The chemical problem at this site was how to cover a greasy, largely helical surface of phenylalanine, leucine, valine and methionine while accommodating the arginines and polar amides around it. The target was a STAS/SEC14 domain-containing protein from an Anaerolineae bacterium, and the binder was a helical miniprotein of 90 residues. All structures and outcomes came from computation rather than from experiment.

Target sequence: MSYQITKHLEDRYIVVEHGEDYDVQTEVQNVIGDTIAIFNSVEKPIFVILDFSKAKLNFQDVLVGGNAAARGEDSPFSHPKVRQTLFVTNNRALKMSADGFKNEVFGGHDIPVFDSVDQALAYIRSKRWASA

Starting binder sequence: MSEEEEEEEEEEEEDEFFFKMMQITWKIFRLLEKKGKDAEGVEEKLIELGQKVYDDPDNEEYIEAFEKFAEEVLKALESDDDDDFFRRFR

Folding the sequences together gives this model.
């Protein structure tokens, strides 16, 4: 399986797991479409965990995928039902892309990067308690 | 300066260069889209050159090839001269 989306909507997050055989060039638009469909189905904004910990992406793949995410008619990073997008990765180029999206030219998105899904979840929980 | 500090400094400089390559590449893609140019070959070449630099960042020929091509594309895109653009990059 190339990717899987696990919904935790009662806790207001989803996890998009990108597998070892995930191919950004043929599948990134499918992932974007699937996540946008979820965004349109929810009433309140949710966190989006993009888990790339198993994916094998090179620099070229990150350029293509980042451009697709930033150039689409409706960027999934800026969708009104997205409270925040989070990356899970140790990939050097993906970490750079998260920093690149902070540039206002590319949308000004604050995308924290974590080493694991558990760390991303801890971050989400901290945001819920702080917003009480 | 310790050996560990030297390696960390070199990695930070390398990362800074890769980050600039990524940003200039995305800037070019956005300009191509805004101007409505059908320049698939330009996009493919820019991506290929960037990957070569990333794979071998000490190779000055790859760095020079990327920088020259990106600069030429940017200059052509900013000139508002569609005929000059197509002549350079067809």
């Amino acid at each position: 399986m190339s990717y899987q989306i696990t919904k935790h909507l009662e806790d207001r997050y989803i996890v998009v797991e990108h597998g070892e055989d995930y191919d950004v060039q043929t599948e990134v638009q499918n992932v974007i479409g699937d996540t946008i469909a979820i965004f349109n189905s929810v009433e309140k904004p949710i966190f989006v965990i993009l888990d790339f910990s198993k994916a094998k992406l090179n620099f070229q793949d990150v350029l293509v995928g980042g451009n697709a995410a930033a150039r689409g008619e409706d960027s999934p990073f800026s969708h009104p039902k997205v409270r925040q997008t989070l990356f899970v990765t140790n990939n050097r180029a993906l970490k750079m892309s998260a920093d690149g999206f902070k540039n206002e030219v590319f949308g000004g998105h604050d995308i924290p990067v974590f080493d694991s899904v558990d760390q991303a979840l801890a971050y989400i929980r901290s945001k819920r308690w702080a917003s009480a | 300066m310790s050996e560990e500090e030297e390696e960390e400094e070199e990695e930070e400089e390398e990362d800074e260069f890769f980050f600039k390559m990524m940003q200039i590449t995305w800037k070019i893609f956005r300009l191509l889209e805004k101007k409505g140019k059908d320049a698939e070959g330009v996009e493919e070449k820019l991506i290929e050159l960037g990957q070569k630099v990333y794979d071998d960042p000490d190779n000055e020929e790859y760095i020079e090839a990327f920088e020259k091509f990106a600069e030429e594309v940017l200059k052509a895109l900013e000139s508002d001269d569609d005929d000059d653009f197509f002549r350079r990059f067809r």

In the starting design, which was the first baseline, the binder's first helix lay along the target from Arg92, past Met96 and Leu63, to Phe106 and Arg71. Its second helix met the target's Asn58, Phe59 and Gln60. Each step changed the binder and was compared with the baseline, the best design up to that point.

## Step 1: Two aromatic positions

The read on F18Y with Y54H was a large predicted loss in affinity. Binder Phe18, in the first helix, had rested against the target's Arg92 and Met96, and Tyr54, in the second, against its Phe59. The variant could not be placed reliably on the target. Both changes made these contacts more polar, which may have been costly, but their effects were not separated.

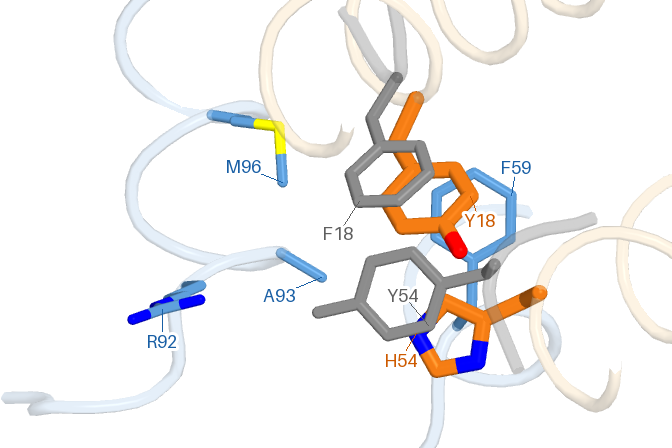
F18Y and Y54H near target Phe59, Arg92 and Met96, with old side chains gray, new ones orange and target residues blue. Throughout, dashed lines are the polar contacts of just the one model drawn; a bond that most other predictions lack is treated as absent in the text.

## Step 2: A ring at position 25

The predicted consequence of T25F was greatly weakened binding. Binder Thr25, in the first helix, had touched the target's Leu63, and the variant gave no dependable complex. Phenylalanine suits leucine chemically, so the trouble may have been room for the ring among these particular neighbours.

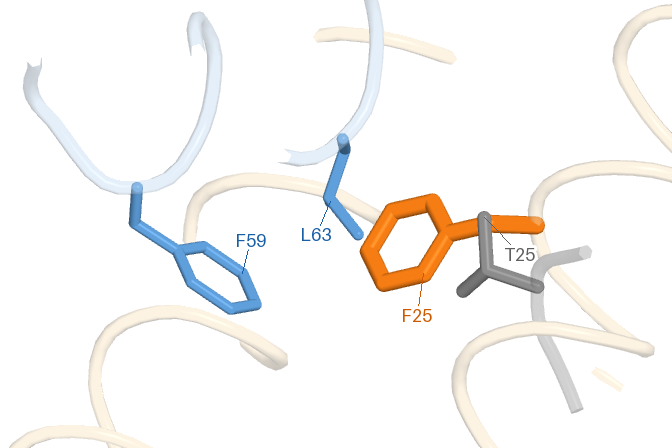
T25F beside target Phe59 and Leu63.

## Step 3: Changes across two helices

The variant with E14Q, F18Y, E43F and I47F was expected to bind far less avidly than the baseline. Binder Glu14 had formed a salt bridge with the target's Arg92, Ile47 had met its Gln60, and Glu43 had no lasting partner. With no credible complex to inspect, the lost charge, the hydroxyl at position 18 and the new rings all remained suspects.

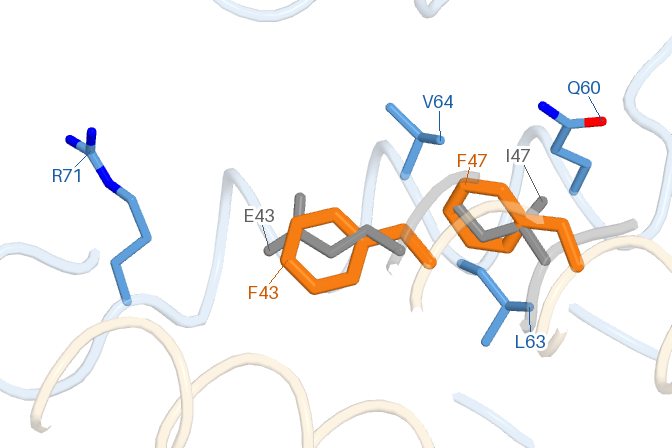
I47F and E43F near target Gln60, Leu63, Val64 and Arg71.

## Step 4: Positions 29 and 33

For F29W with E33D, the computed verdict was a large loss in affinity. In the first helix, binder Phe29 had lain against the target's Asn67, with a backbone hydrogen bond to its Arg71, while Glu33 paired with that arginine's charge. No reliable arrangement emerged. The larger ring may have crowded the site, although the shorter acid could also have contributed.

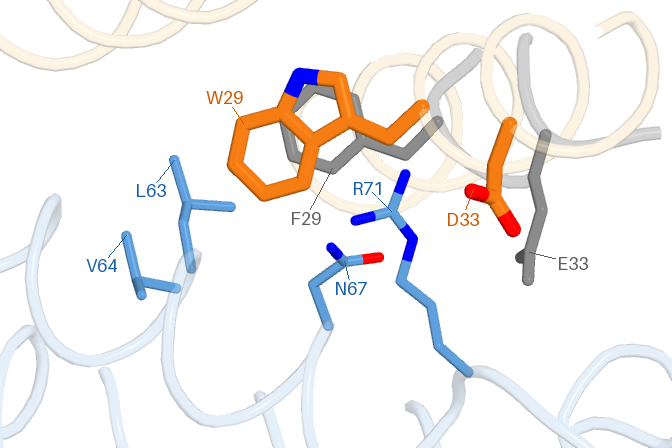
F29W and E33D near target Asn67 and Arg71.

## Step 5: Two smaller side chains

D15G with I47V greatly weakened predicted binding. Binder Asp15 had bridged to the target's Arg92 and touched its Met96, while Ile47 met its Gln60. The variant's placement was uncertain. Glycine removes the charge and tends to destabilize helices, a plausible cause, though valine was not tested alone.

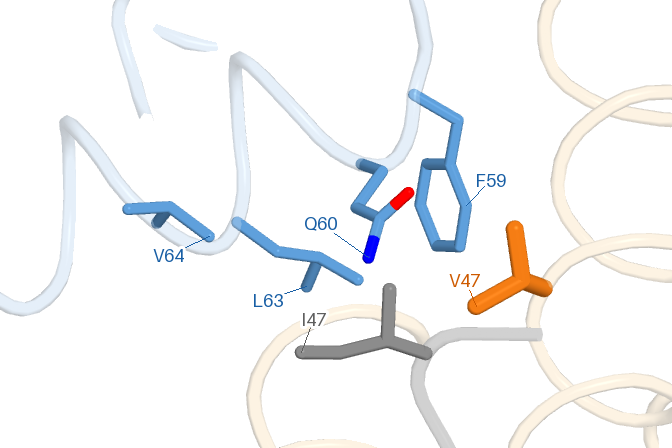
I47V near target Phe59, Gln60, Leu63 and Val64.

## Step 6: A charge and a methyl group

The E11R and G50A variant was predicted to bind more avidly than the baseline. Binder Gly50, in the second helix, had only grazed the target's Phe59, whereas alanine sat against it. Binder Trp26 also gained contact with target Gly100. The new Arg11 lay near the like charge of the target's Arg92, so alanine, which adds nonpolar surface and favors a helix, seemed the likelier contributor. Neither change was isolated, and both entered the baseline.

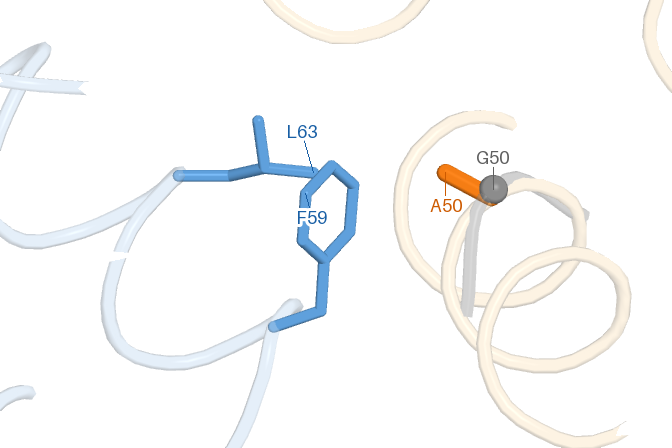
G50A beside target Phe59 and Leu63.

## Step 7: A longer acid and an amide

The read on D15E with K27N was no real difference in predicted affinity. Binder Glu15 kept the salt bridge to target Arg92 and the contact with target Met96, suggesting that either acid could reach. Binder position 27 stayed on the fringe, near the target's Phe106. The baseline stood.

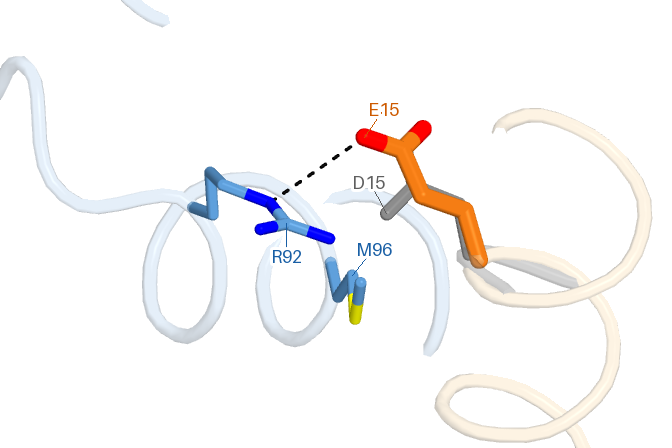
D15E beside target Arg92 and Met96.

## Step 8: Polar positions in the first helix

The modelled consequence of K27R with E33N was preserved binding. Binder Arg27, like lysine, only brushed the target's Phe106. Binder Asn33 gave up the salt bridge to target Arg71, which therefore appeared dispensable, perhaps because water competes well for such charges. Neither change was kept.

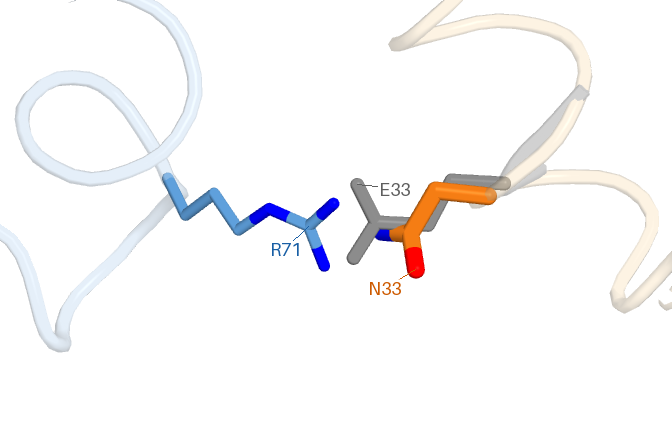
E33N beside target Arg71.

## Step 9: Positions 18 and 50

The F18E and A50H variant was expected to bind far less avidly than the baseline. Binder Phe18 had covered the target's Met96 and Arg92, and Ala50 had met its Phe59. No trustworthy complex formed in the model. A charge beside methionine, or a bulky polar ring replacing a methyl group, could each have been responsible.

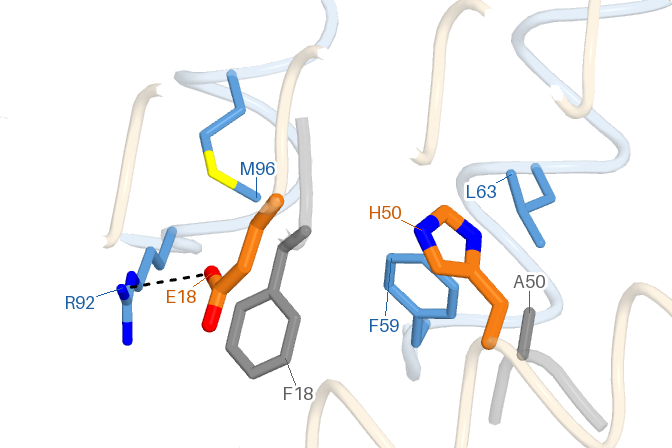
F18E and A50H near target Phe59, Leu63, Arg92 and Met96.

## Step 10: Acid to amide at position 48

For E48Q, the computed verdict was essentially unchanged affinity. Neither side chain at this second-helix position held a persistent contact with the target, so the charge probably mattered little. The change was dropped.

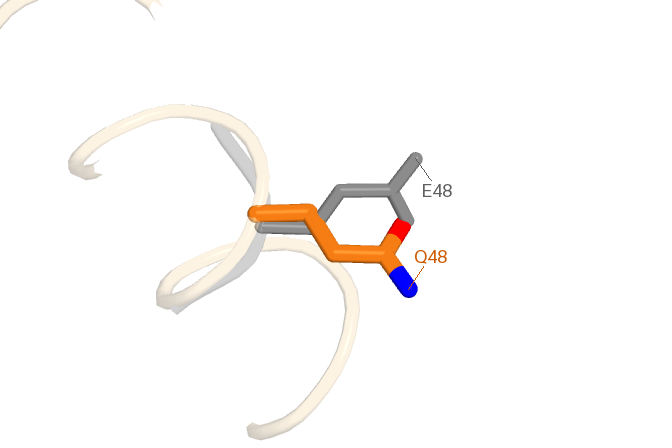
E48Q, with no target residue close enough to be drawn.

## Step 11: The tryptophan

W26F left predicted binding about the same. Binder Trp26 had donated a hydrogen bond to the backbone of target Leu63 and touched Gly66, Asn67, Ser97, Gly100, Phe101 and Phe106. Phenylalanine lost that bond and some reach, but still met the target's Leu63, Gly66, Phe101 and Phe106. Aromatic filling may have sufficed, or new hydrogen bonds from binder Glu33 and Glu43 may have compensated. Tryptophan stayed.

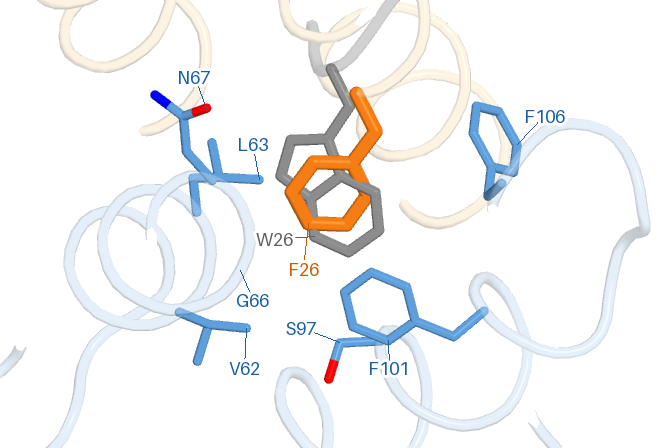
W26F among target Leu63, Gly66, Asn67, Ser97, Phe101 and Phe106.

## Step 12: Positions 23 and 54

The Q23F and Y54E variant was predicted to bind less avidly than the baseline. Binder Phe23 kept glutamine's contact with target Phe106 and added Asn103. Binder Glu54 still touched target Phe59, but offered a charge in place of a ring, probably a poorer match. Binder Glu14 and Phe18 also lost their hold on target Arg92. The blame could not be divided, and both changes were discarded.

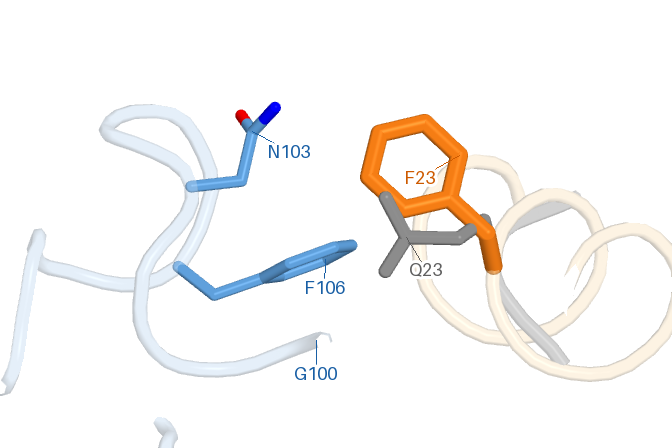
Q23F near target Gly100, Asn103 and Phe106.

## Step 13: Alanine at position 47

The read on I47A was a predicted gain in affinity. Binder Ala47 touched the target's Gln60 just as isoleucine had, so the contacts did not explain the result. A small, helix-favoring side chain may have let the second helix settle more comfortably. This variant became the baseline.

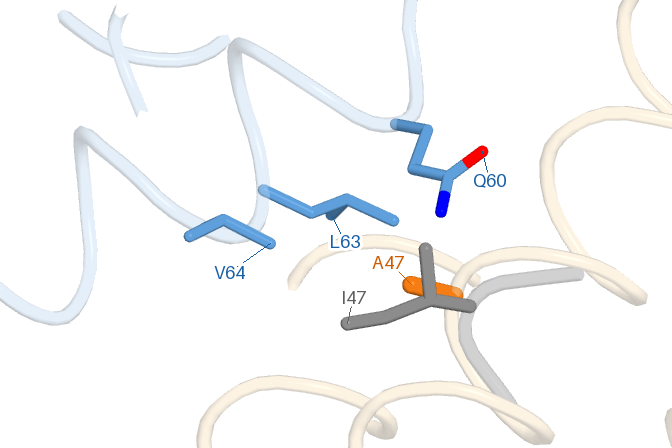
I47A near target Gln60, Leu63 and Val64.

## Step 14: Position 25 revisited

The modelled consequence of T25F was now preserved binding. Binder Phe25 met the target's Leu63 and Val64, while binder Glu43 reached Val64 and hydrogen-bonded to Asn67 on the target. The contrast with step 2 showed that a change depends on its surroundings, and the intervening I47A may have made room for the ring. The baseline kept threonine.

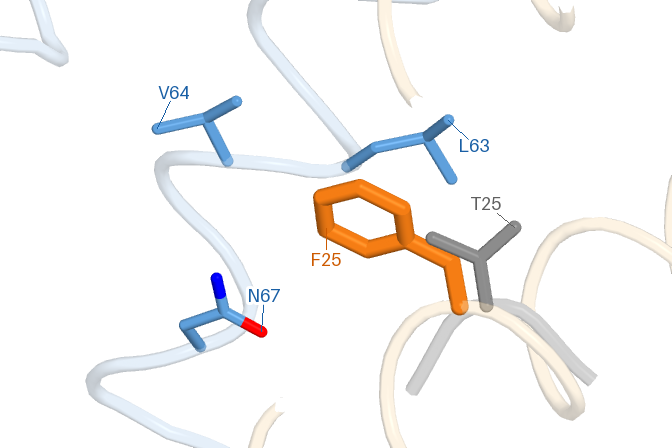
T25F near target Leu63, Val64 and Asn67.

## Step 15: Along the first helix

The variant with Q23M, T25F, K27S and F29M was expected to bind more avidly than the baseline. Binder Met23 traded a hydrogen bond to target Asn103 for contact with Gly100, while staying against Phe106. Binder Phe25 met target Leu63, Met29 kept the contact with target Asn67, and Ser27 remained marginal. Binder Glu43 again engaged target Val64 and Asn67.

Since T25F alone had been neutral, the gain apparently needed at least one of the other changes. Flexible methionines may have fitted the surface more closely. All four were carried forward.

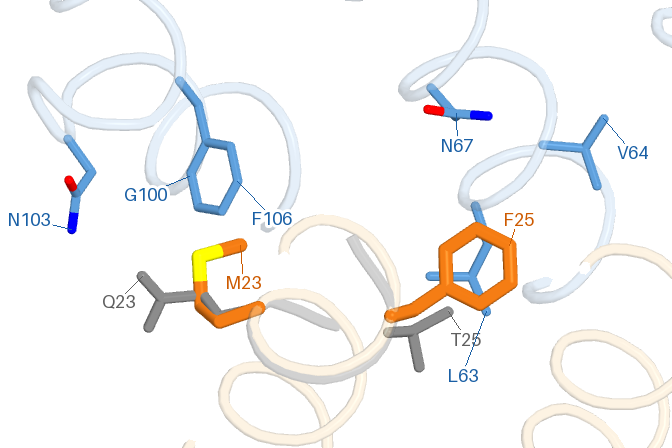
Q23M and T25F near target Leu63, Val64, Asn67, Gly100, Asn103 and Phe106.

## Step 16: The third and fourth helices

For E71N with F86I, the computed verdict was little difference in affinity. These binder positions made no sustained contact with the target before or after, which fitted that result. Neither change was adopted.

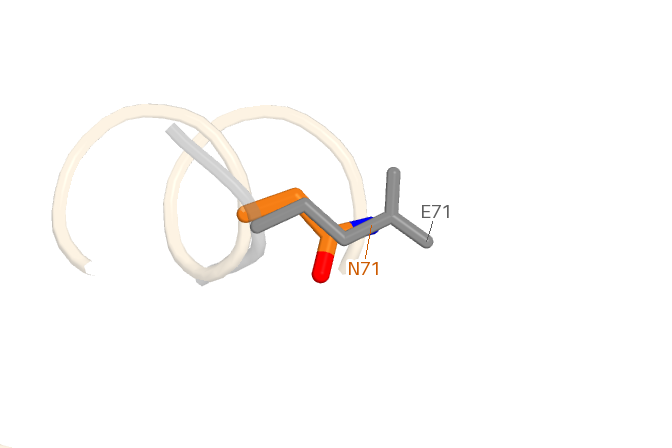
E71N, with no target residue near enough to be drawn.

## Step 17: Near the amino terminus

E6L preserved predicted binding. Binder position 6 had no regular target partner as either glutamate or leucine, so the added nonpolar surface apparently had nothing to cover. The baseline stood.

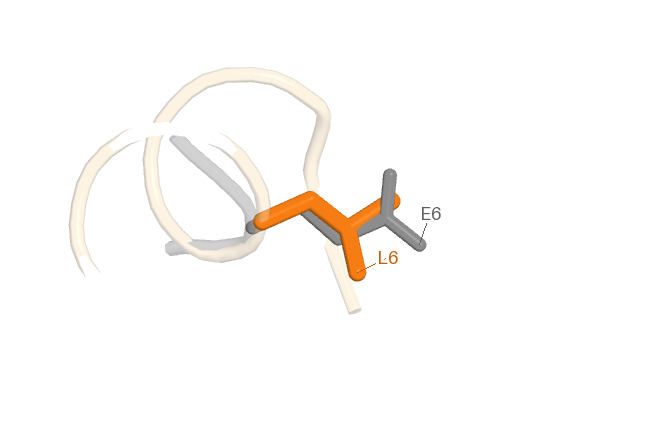
E6L, with no target residue within drawing range.

## Step 18: Position 48 revisited

The E48Q variant was predicted to bind about as well as the baseline. Binder position 48 now skimmed the target's Gln60 as either acid or amide, probably too lightly for charge to matter. Glutamate was retained.

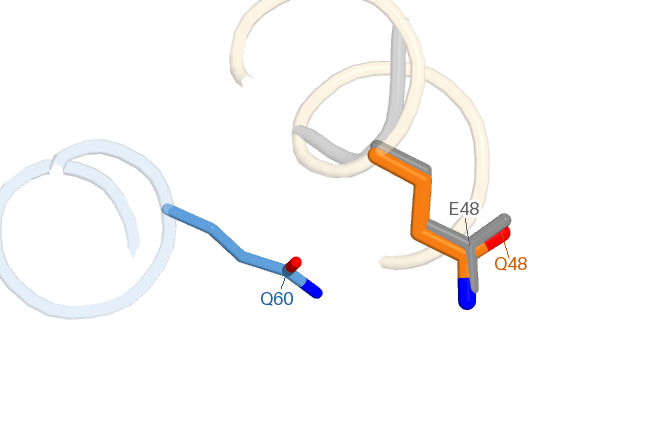
E48Q beside target Gln60.

## The overall best design

The best design came from step 15 and carried E11R, Q23M, T25F, K27S, F29M, I47A and G50A. It was predicted to bind far better than the start, with a confidently modelled interface.

Final binder sequence: MSEEEEEEEEREEEDEFFFKMMMIFWSIMRLLEKKGKDAEGVEEKLAELAQKVYDDPDNEEYIEAFEKFAEEVLKALESDDDDDFFRRFR

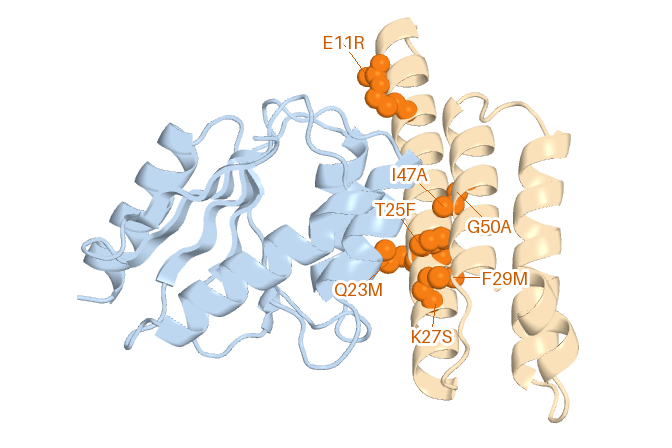
The final complex, with the target pale blue, the binder pale orange and side chains differing from the start as orange spheres.

## What this target wanted

The predictions favored nonpolar cover over the target's Phe59, Leu63, Met96, Phe101 and Phe106. Binder Phe18, Phe19, Met21 and Met22 supplied much of it, alongside an aromatic at position 26, either tryptophan or phenylalanine. Methionines at 23 and 29 were favored as part of a group with Phe25 and Ser27. On the second helix, the predictions favored small side chains, with alanine at 47 and probably at 50, while Tyr54 lay against target Phe59.

Among the polar contacts, binder Glu14 and Asp15 paired with target Arg92, and Gln51 hydrogen-bonded to the backbone of target Phe59 and Gln60, though Gln51 was never varied. Binder positions 6, 27 and 48 were tolerant, and the salt bridge from position 33 appeared optional.

The predictions argued against more polar replacements at binder positions 18 and 54, glycine at 15, tryptophan at 29 and rings at 47 or 50, although each was tested only alongside other changes. They also warned against a ring at 25 in the starting surroundings, since it was tolerated only after other changes, including the trimming of position 47.